Engineer: The target is a DUF309 domain-containing protein from bacteria.
Target sequence: MSDIERFIQAVQNEEFAPAHEMLEHDWLEYKKTYRANDDQTAYKKAKALQGLINGTTALALYKKGKIQSYEKVWSTFLKYEHYLNEITLPQHNYFLQAQKLLHIKNKNITS
Starting nanobody, the first incumbent: QVQLQESGGGLVQAGGSLRLSCAASGRTFSLNYMGWFRQAPGKEREFVTAIKLDDGSTNYADSVKGRFTISRDNAKNTAYLQMNSLKPEDTAVYYCAGQEIDVEIDEDTVNYWGQGTQVTVSS

Predicted starting complex, target first:
């Protein structure tokens, strides 16, 4: 299974705190690339992954009762999620699926 | 994983200065923020200052603005807190904080804490 597939599986199982680990390697590599080369595509890819990491982090905070921190972190997922429409990642449809899944989980958990 | 180690704490007369250091080791490139919180006896830990590592922007608690300066040396993975015009009210354990997520730093979103260093300001 790819890292994005593992991320989706963790979010499906509501394992929100450990889920971010699945994306960290690629996130760090894109972060390194944009800092080294001022690469705007790598910047957008890094922000897209940061958004997904922040989304699952926010849901973990909500389940811990940290509602104010949840709101702040969730707002950054919302701020960055548009980058998924501006770049293409390997297995890109799974990243769009992960974005949708985070919204579904948020609605169900916070209703 | 990131480990944080503070140094530079001690006893100082009111009006004096101290410089704290926080050395980060491990997967330090994961950090978006480094910062400082402090905890006085019988009080909750409070935000002091933070620096965003990618652009160097800083934020300060109102109680320390104009007296404290945060800086960083990315090559050494070290943050510094220059504390000038120290007051007895600044007496606290100072904790270095590291945060991976790129939101405004707060106690709940900090990923890594140092062990703390005591700062005591005598009148």
């Amino acid at each position: 299974m790819s890292d994005i597939e593992r991320f989706i599986q963790a979010v499906q199982n509501e394992e929100f705190a450990p889920a971010h680990e699945m994306l960290e390697h690629d996130w760090l590599e894109y972060k390194k690339t944009y800092r080294a080369n001022d690469d705007q595509t790598a910047y957008k890819k890094a922000k897209a992954l940061q958004g997904l990491i922040n989304g699952t982090t926010a849901l973990a905070l909500y389940k811990k009762g940290k509602i104010q921190s949840y709101e702040k972190v969730w707002s950054t997922f919302l701020k960055y999620e548009h980058y998924l429409n501006e770049i293409t990642l390997p297995q890109h449809n799974y990243f769009l699926q992960a974005q949708k899944l985070l919204h579904i989980k948020n609605k169900n958990i916070t209703s | 994983q990131v480990q944080l180690q503070e140094s530079g704490g001690g006893l100082v007369q009111a009006g004096g200065s101290l410089r704290l250091s926080c050395a980060a080791s491990g997967r330090t490139f994961s950090l978006n923020y480094m910062g400082w919180f402090r905890q006085a006896p019988g009080k909750e830990r409070e935000f002091v200052t933070a620096i965003k590592l990618d652009d160097g922007s800083t934020n300060y608690a109102d109680s320390v603005k104009g007296r404290f300066t945060i800086s960083r040396d990315n090559a050494k993975n070290t943050a510094y807190l220059q504390m000038n015009s120290l007051k007895p009210e600044d007496t606290a354990v100072y904790y270095c904080a590291g945060q991976e997520i790129d939101v405004e730093i707060d106690e709940d979103t900090v990923n890594y804490w140092g062990q703390g260093t005591q700062v005591t300001v005598s009148s």

Analyst: Nothing here was measured at the bench: the structures and the effects on binding all come from a structure prediction model.

Engineer: Round one makes two swaps: leucine 31 to glutamate in CDR1 and aspartate 106 to glutamate in CDR3. Any binding penalty?

Analyst: Yes, a large predicted one, so the incumbent stays. In it, the binder's Leu31 only grazes target Lys31, while Asp106 forms a salt bridge with target Lys72. The modelled variant has no dependable placement for either glutamate. Charge is kept at 106, so the longer side chain may fit less well, but the pair can't be separated.

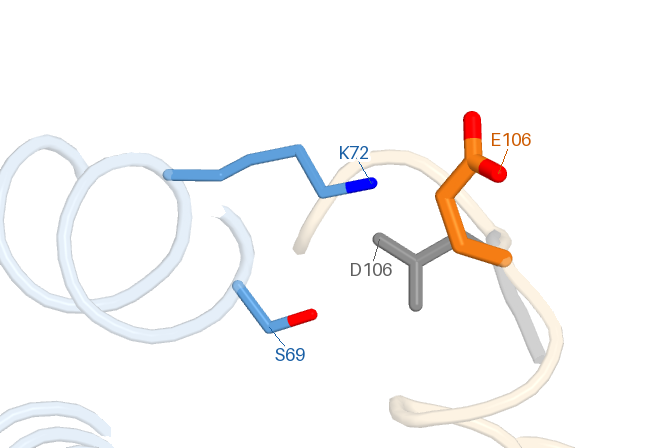
Aspartate 106 to glutamate, with the variant laid onto the earlier design's pose: old side chain gray, new one orange, target Ser69 and Lys72 blue. Each close-up shows one of several predicted models, with close polar atoms joined by dashes; the text follows the consensus of the predictions, so the two can differ.

Engineer: Round two stays in CDR3: valine 103 to isoleucine and aspartate 106 to tryptophan. How would binding shift?

Analyst: It would likely weaken, and the incumbent holds. The binder's Val103 packs against target Lys72, Val73 and Thr76, beside the Asp106 salt bridge to Lys72. Neither new side chain is placed reliably. Tryptophan has no negative charge to offer Lys72, which probably hurts, though isoleucine's share is unknown.

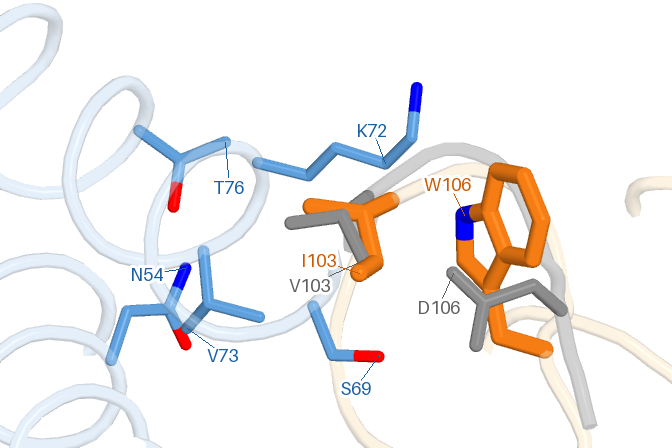
Valine 103 to isoleucine and aspartate 106 to tryptophan, with target Asn54, Ser69, Lys72, Val73 and Thr76.

Engineer: Round three swaps serine 30 to phenylalanine in CDR1 and aspartate 102 to tyrosine in CDR3. What outcome for binding would you anticipate?

Analyst: A steep decline, by prediction; the incumbent is unchanged. Its Ser30 rests on target Trp27. Its Asp102 does far more: a salt bridge with target Lys47, hydrogen bonds to Asn54 and Tyr80, and packing on Gln50 and Tyr80. The model finds no trustworthy pose for the new pair. Tyrosine can't replace the lost charge, a plausible part of the damage.

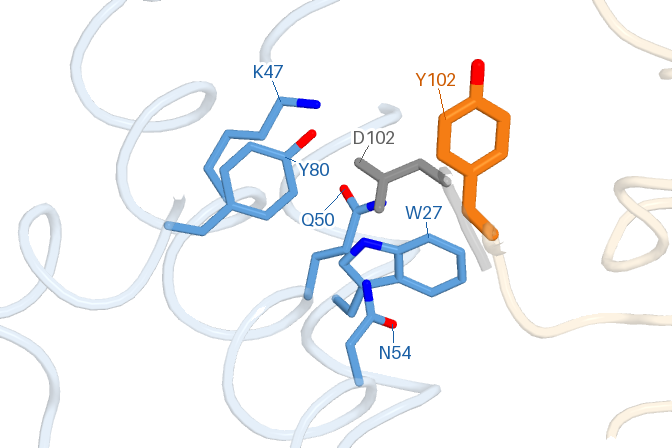
Aspartate 102 to tyrosine, with target Trp27, Lys47, Gln50, Asn54 and Tyr80.

Engineer: Round four pairs serine 30 to histidine with aspartate 106 to glutamate. True or false: compared with the incumbent, this changes binding very little?

Analyst: False; predicted binding deteriorates, and the incumbent stays. Ser30's packing on target Trp27 and Asp106's salt bridge with target Lys72 are both replaced by uncertain placements. The bulkier histidine may crowd its spot, but glutamate 106 could equally be responsible.

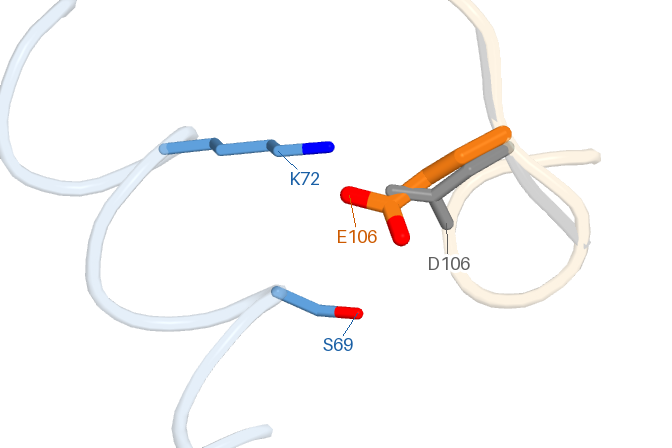
Aspartate 106 to glutamate, with target Ser69 and Lys72.

Engineer: Round five: serine 30 to glutamate in CDR1, glutamate 104 to lysine in CDR3. Any binding penalty?

Analyst: Yes, a large one is predicted, and nothing carries forward. Ser30 sits on target Trp27, with target Glu24 nearby; Glu104 reaches target Lys72 through a backbone hydrogen bond. Neither replacement settles into a clear position. Both swaps put like charges near each other, glutamate 30 by Glu24 and lysine 104 by Lys72, so repulsion is a reasonable guess.

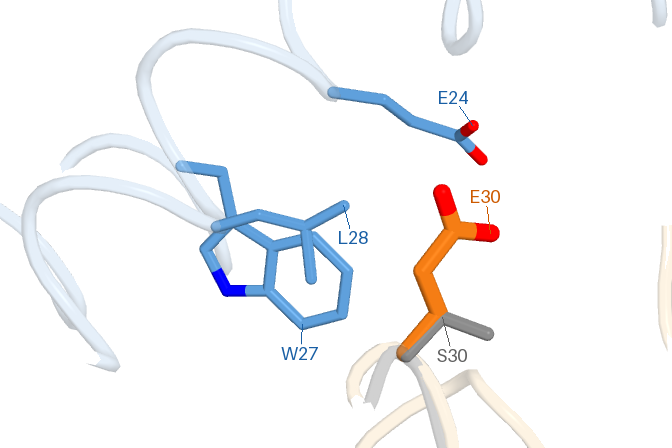
Serine 30 to glutamate, with the variant laid onto the earlier design's pose and target Glu24, Trp27 and Leu28.

Engineer: Round six swaps asparagine 32 to histidine in CDR1 and aspartate 108 to glutamate in CDR3. How would binding shift?

Analyst: It would probably weaken, so the incumbent stands. Asn32 hydrogen-bonds to target Lys31 and Gln50; His32 holds nothing steadily. Asp108 packs on target Lys66, forms a salt bridge with it and hydrogen-bonds to target Ser69, but Glu108 keeps only the packing. Asp106's salt bridge with target Lys72 also goes. Losing those polar contacts likely matters, whichever swap triggers it.

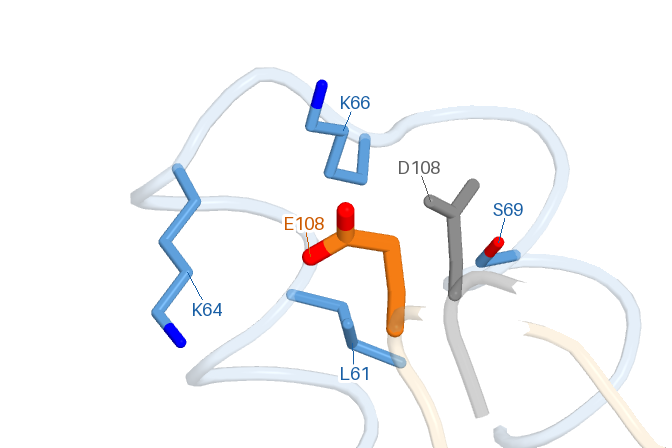
Aspartate 108 to glutamate, with target Leu61, Lys64, Lys66 and Ser69.

Engineer: Round seven: phenylalanine 29 to glutamate in CDR1 and glutamate 104 to tyrosine in CDR3. What would you anticipate?

Analyst: A decline in predicted binding; the incumbent remains. Phe29 packs across target Leu28, Lys31, Lys32 and Arg35, and its backbone hydrogen-bonds to Lys31. Glu104 has its backbone bond to target Lys72. Both new residues are poorly resolved in the model. Glutamate should suit those basic neighbors by charge, so the contacts don't tell us which swap hurts.

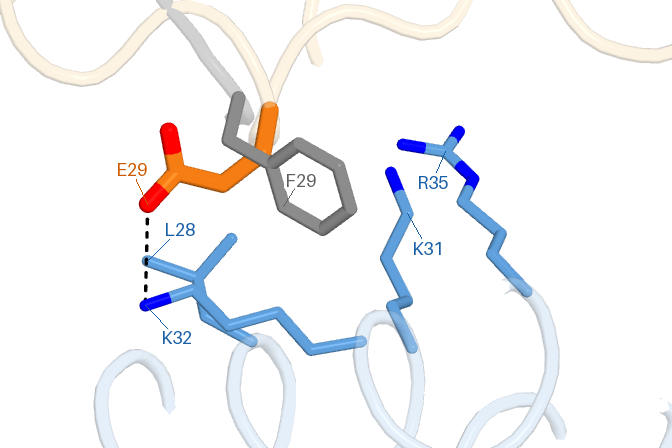
Phenylalanine 29 to glutamate, with target Leu28, Lys31, Lys32 and Arg35.

Engineer: Round eight swaps aspartate 54 to alanine in CDR2 and aspartate 102 to arginine in CDR3. True or false: binding hardly changes against the incumbent?

Analyst: False; it is predicted to get worse, and the incumbent stays. Asp54 has only a glancing contact with target Arg35, whereas Asp102 holds the salt bridge with target Lys47. The variant's pose is unreliable at both sites. Arginine would set positive charge against Lys47, a likely problem.

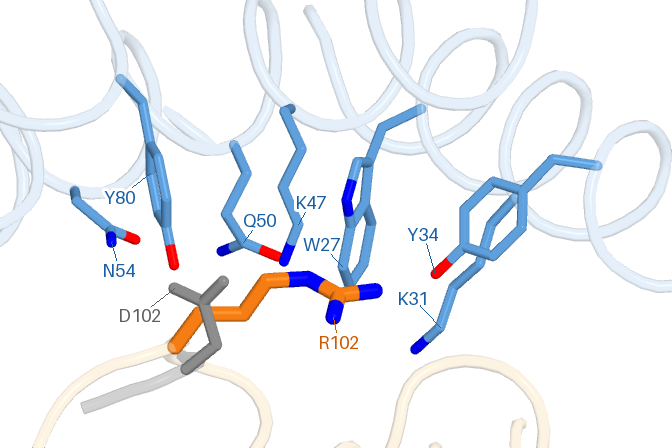
Aspartate 102 to arginine, with the variant laid onto the earlier design's pose and target Trp27, Lys31, Tyr34, Lys47, Gln50, Asn54 and Tyr80.

Engineer: Round nine takes neighbors in CDR3: aspartate 102 to histidine and valine 103 to methionine. Any penalty?

Analyst: Yes, a large predicted penalty; the incumbent is kept. The swaps replace Asp102, with its bonds to target Lys47, Asn54 and Tyr80, and Val103, which packs on target Lys72, Val73 and Thr76. No firm pose emerges for either newcomer. Histidine lacks aspartate's negative charge, which probably contributes.

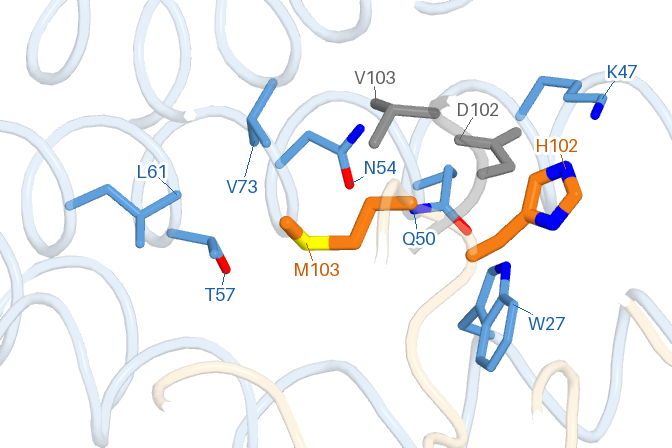
Aspartate 102 to histidine and valine 103 to methionine, with target Trp27, Lys47, Gln50, Asn54, Thr57, Leu61 and Val73.

Engineer: Round ten: leucine 31 to valine in CDR1 and glutamate 100 to glutamine in CDR3. How would binding shift?

Analyst: It would probably not shift, so the incumbent isn't replaced. Val31 loses Leu31's faint touch on target Lys31. Glu100 sits uncomfortably near target Glu24, like charge to like; Gln100 instead hydrogen-bonds to target His20 and Glu24 and packs on Trp27. That looks favorable, yet the contacts don't explain why no gain is predicted.

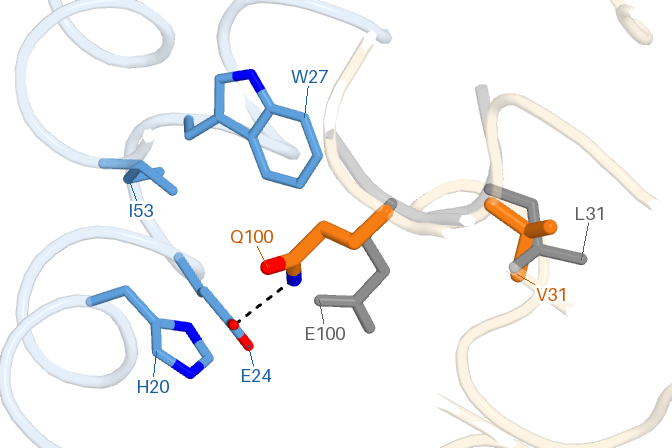
Glutamate 100 to glutamine and leucine 31 to valine, with target His20, Glu24, Trp27 and Ile53.

Engineer: Round eleven is all CDR1: phenylalanine 29 to leucine and asparagine 32 to isoleucine. What would you anticipate?

Analyst: An improvement in predicted binding, and this design becomes the incumbent. Leu29 keeps the backbone bond to target Lys31 and packs on Lys32 and Arg35. Ile32 trades Asn32's hydrogen bonds for light touches on target Lys31 and Gln50. Some CDR3 packing is lost too, so the visible contacts don't account for the gain.

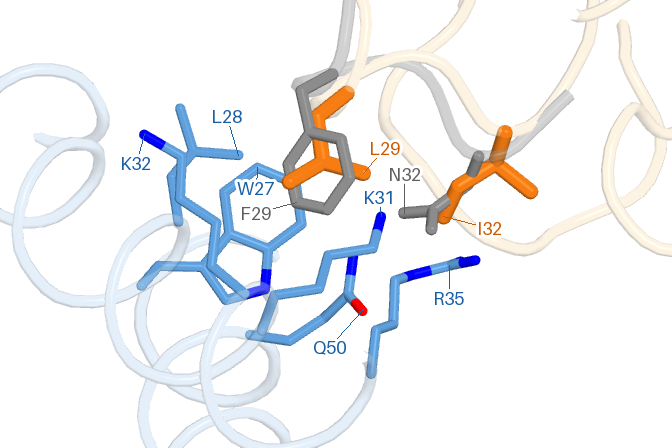
Phenylalanine 29 to leucine and asparagine 32 to isoleucine, with target Trp27, Leu28, Lys31, Lys32, Arg35 and Gln50.

Engineer: Round twelve, on that new incumbent: isoleucine 32 to tyrosine and glutamate 104 to asparagine. True or false: very little changes?

Analyst: True, by prediction; the incumbent stays. Tyr32 hydrogen-bonds to target Lys47 and Gln50, where Ile32 only brushes Lys31 and Gln50. Asn104 keeps the backbone bond to target Lys72, as expected when the side chain isn't the part making it. Why the added bonds bring no benefit is unclear.

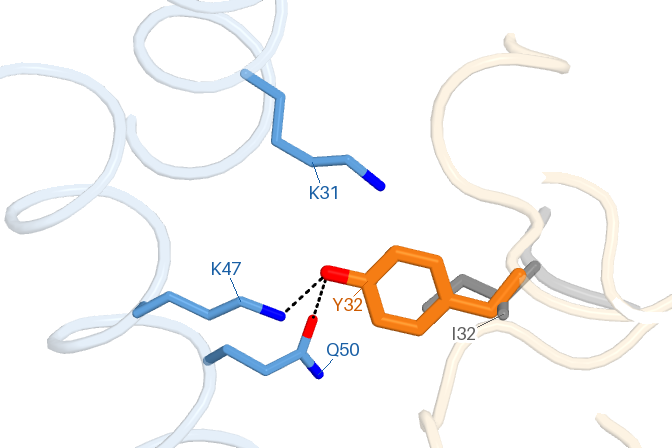
Isoleucine 32 to tyrosine, with target Lys31, Lys47 and Gln50.

Engineer: Round thirteen swaps glutamate 100 to lysine and threonine 109 to alanine, both in CDR3. Any penalty?

Analyst: None; a large bonus is predicted, and this is the new incumbent. Glu100 faced target Glu24 with matching charge. Lys100 forms a salt bridge with Glu24, packs on it and hydrogen-bonds to target His20. Ala109 gives up slight contacts with target Leu61, Ser69 and Val73. The charge reversal is the likelier source of the gain, though the swaps weren't tested apart.

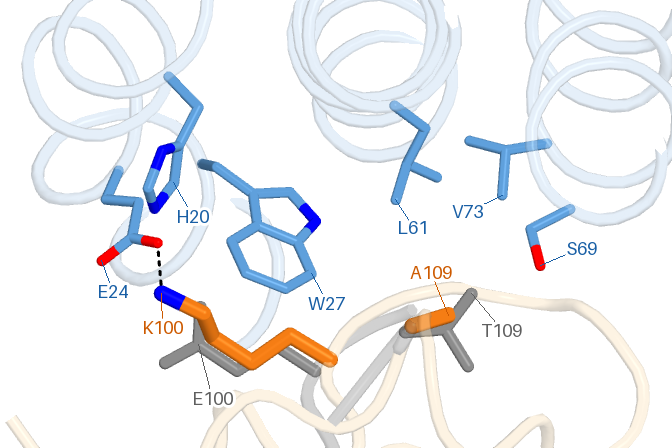
Glutamate 100 to lysine and threonine 109 to alanine, with target His20, Glu24, Trp27, Leu61, Ser69 and Val73.

Engineer: Round fourteen: leucine 29 to glutamate in CDR1 and glutamate 104 to valine in CDR3. How would binding shift?

Analyst: It would probably strengthen, so both swaps carry forward. Glu29 keeps its packing on target Leu28 and the backbone bond to Lys31, but gives up packing on Lys31, Lys32 and Arg35. Position 104 has no steady contact before or after. New backbone bonds run from Lys100 to target Gln50 and from Asp102 to Asn54 and Thr76, which may help. Glutamate 29 fared poorly alongside tyrosine 104, so its effect seems to depend on context.

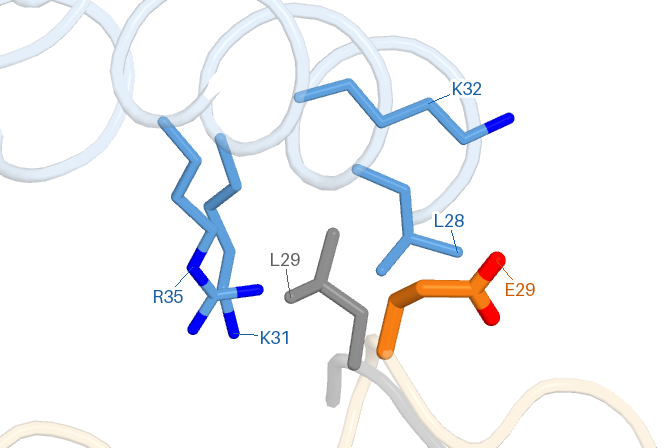
Leucine 29 to glutamate, with target Leu28, Lys31, Lys32 and Arg35.

Engineer: Round fifteen tries serine 30 to isoleucine and aspartate 102 to serine. What would you anticipate?

Analyst: A severe decline in predicted binding; the incumbent stays. Ser30 packs on target Trp27 and Leu28. Asp102 bridges to target Lys47 and bonds to Asn54, Thr76 and Tyr80. With both replaced, the model loses confidence in the arrangement. Serine is polar but uncharged, so the missing salt bridge probably counts.

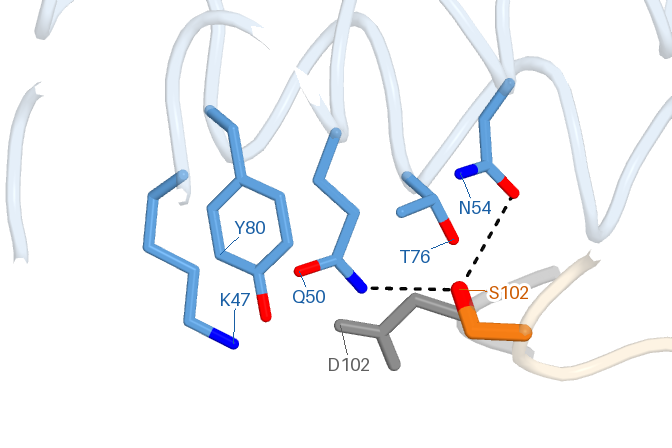
Aspartate 102 to serine, with target Lys47, Gln50, Asn54, Thr76 and Tyr80.

Engineer: Round sixteen: leucine 53 to valine in CDR2 and isoleucine 105 to leucine in CDR3. True or false: little changes?

Analyst: False; binding is predicted to improve, making this the incumbent. Neither position has a steady target contact before or after. The one gain nearby is Ile32 packing on target Gln50, too little to explain the result.

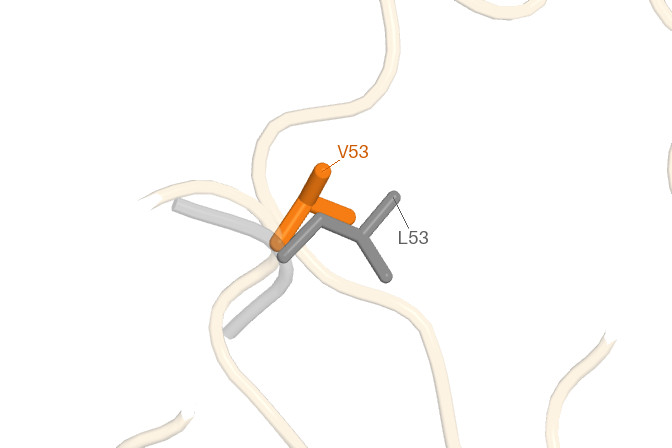
Leucine 53 to valine, with no target residue close enough to be drawn.

Engineer: Round seventeen swaps aspartate 102 to proline and aspartate 106 to tyrosine. Any penalty?

Analyst: Yes, a large one is predicted, and the incumbent holds. Asp102 and Asp106 bridge to target Lys47 and Lys72, and Asp106 also hydrogen-bonds to Ser69. The replacements have no convincing pose. Removing two negative charges opposite two lysines is a likely cause.

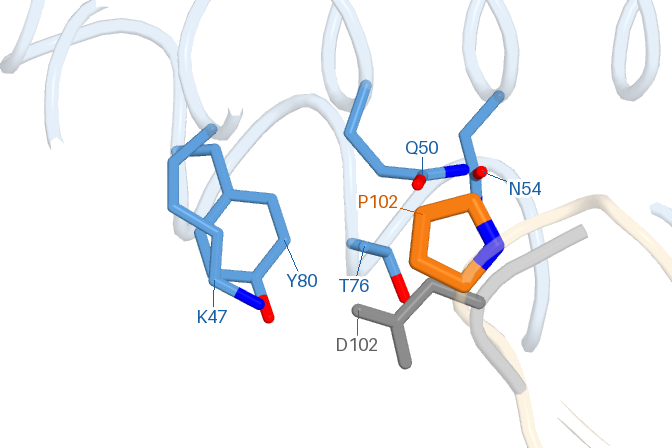
Aspartate 102 to proline, with the variant laid onto the earlier design's pose and target Lys47, Gln50, Asn54, Thr76 and Tyr80.

Engineer: Round eighteen: serine 30 to phenylalanine and isoleucine 101 to valine. How would binding shift?

Analyst: It would likely weaken, leaving the incumbent in place. Phe30 packs more widely, on target Glu24, Trp27 and Leu28, and Val101 keeps Ile101's packing on Thr57 and Val73. But the backbone bonds from Glu29 to target Lys31 and from Lys100 to Gln50 vanish, as does Ile32's packing on Gln50. Those losses may outweigh the extra aromatic contact.

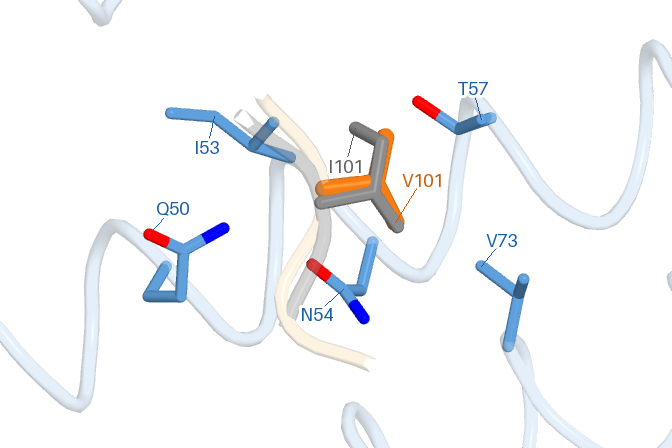
Isoleucine 101 to valine, with target Gln50, Ile53, Asn54, Thr57 and Val73.

Engineer: Round nineteen: aspartate 102 to methionine and valine 103 to alanine. What would you anticipate?

Analyst: A sharp decline, by prediction, so the incumbent stays. Asp102's bonds to target Lys47, Asn54, Thr76 and Tyr80 are at stake, along with Val103's packing on Lys72 and Val73. Neither new side chain is placed with confidence. Methionine can't pair with Lys47, which probably hurts.

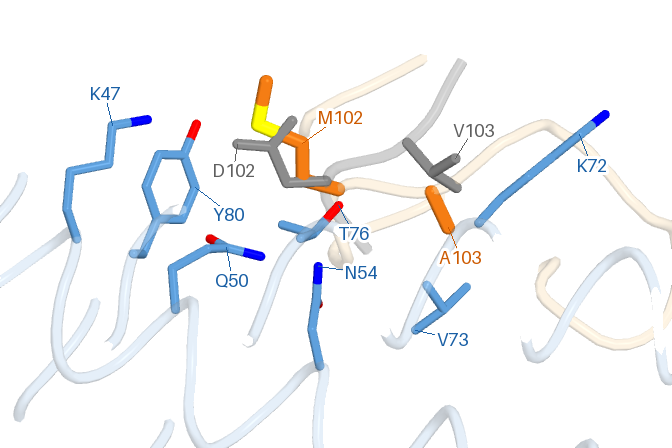
Aspartate 102 to methionine and valine 103 to alanine, with target Lys47, Gln50, Asn54, Lys72, Val73, Thr76 and Tyr80.

Engineer: Which design finishes on top?

Analyst: The one from round sixteen, predicted to bind far better than the start.
Final sequence: QVQLQESGGGLVQAGGSLRLSCAASGRTESLIYMGWFRQAPGKEREFVTAIKVDDGSTNYADSVKGRFTISRDNAKNTAYLQMNSLKPEDTAVYYCAGQKIDVVLDEDAVNYWGQGTQVTVSS

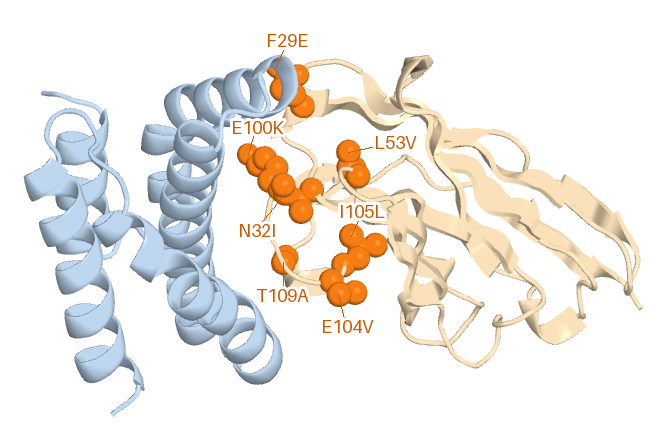
The whole final complex, target pale blue and binder pale orange, with side chains that differ from the start as orange spheres.

Engineer: So what does this target want from a binder?

Analyst: The predictions favor negative charge in CDR3 facing the target's lysines. Keep aspartate at 102 for Lys47, at 106 for Lys72 and at 108 for Lys66. Every replacement tried at these positions coincides with a decline, including glutamate at 106 and 108, though always with a second swap. At 100 the need flips: lysine suits target Glu24, while glutamate puts like charges together.

Between those charges, keep modest hydrophobic side chains: isoleucine 101 and valine 103 pack around target Val73. Keep small serine at 30 against Trp27; larger or charged substitutes all appear in weakened designs, again never alone. At 32, isoleucine belongs to the best design, and tyrosine does about as well in its round.

Position 29 is less settled: leucine and glutamate both appear in improved designs, but glutamate also appears in a weakened one. At 104, avoid lysine near Lys72; valine is acceptable in the final context. The gain from valine 53 and leucine 105 remains unexplained, so it's a result to test, not a rule.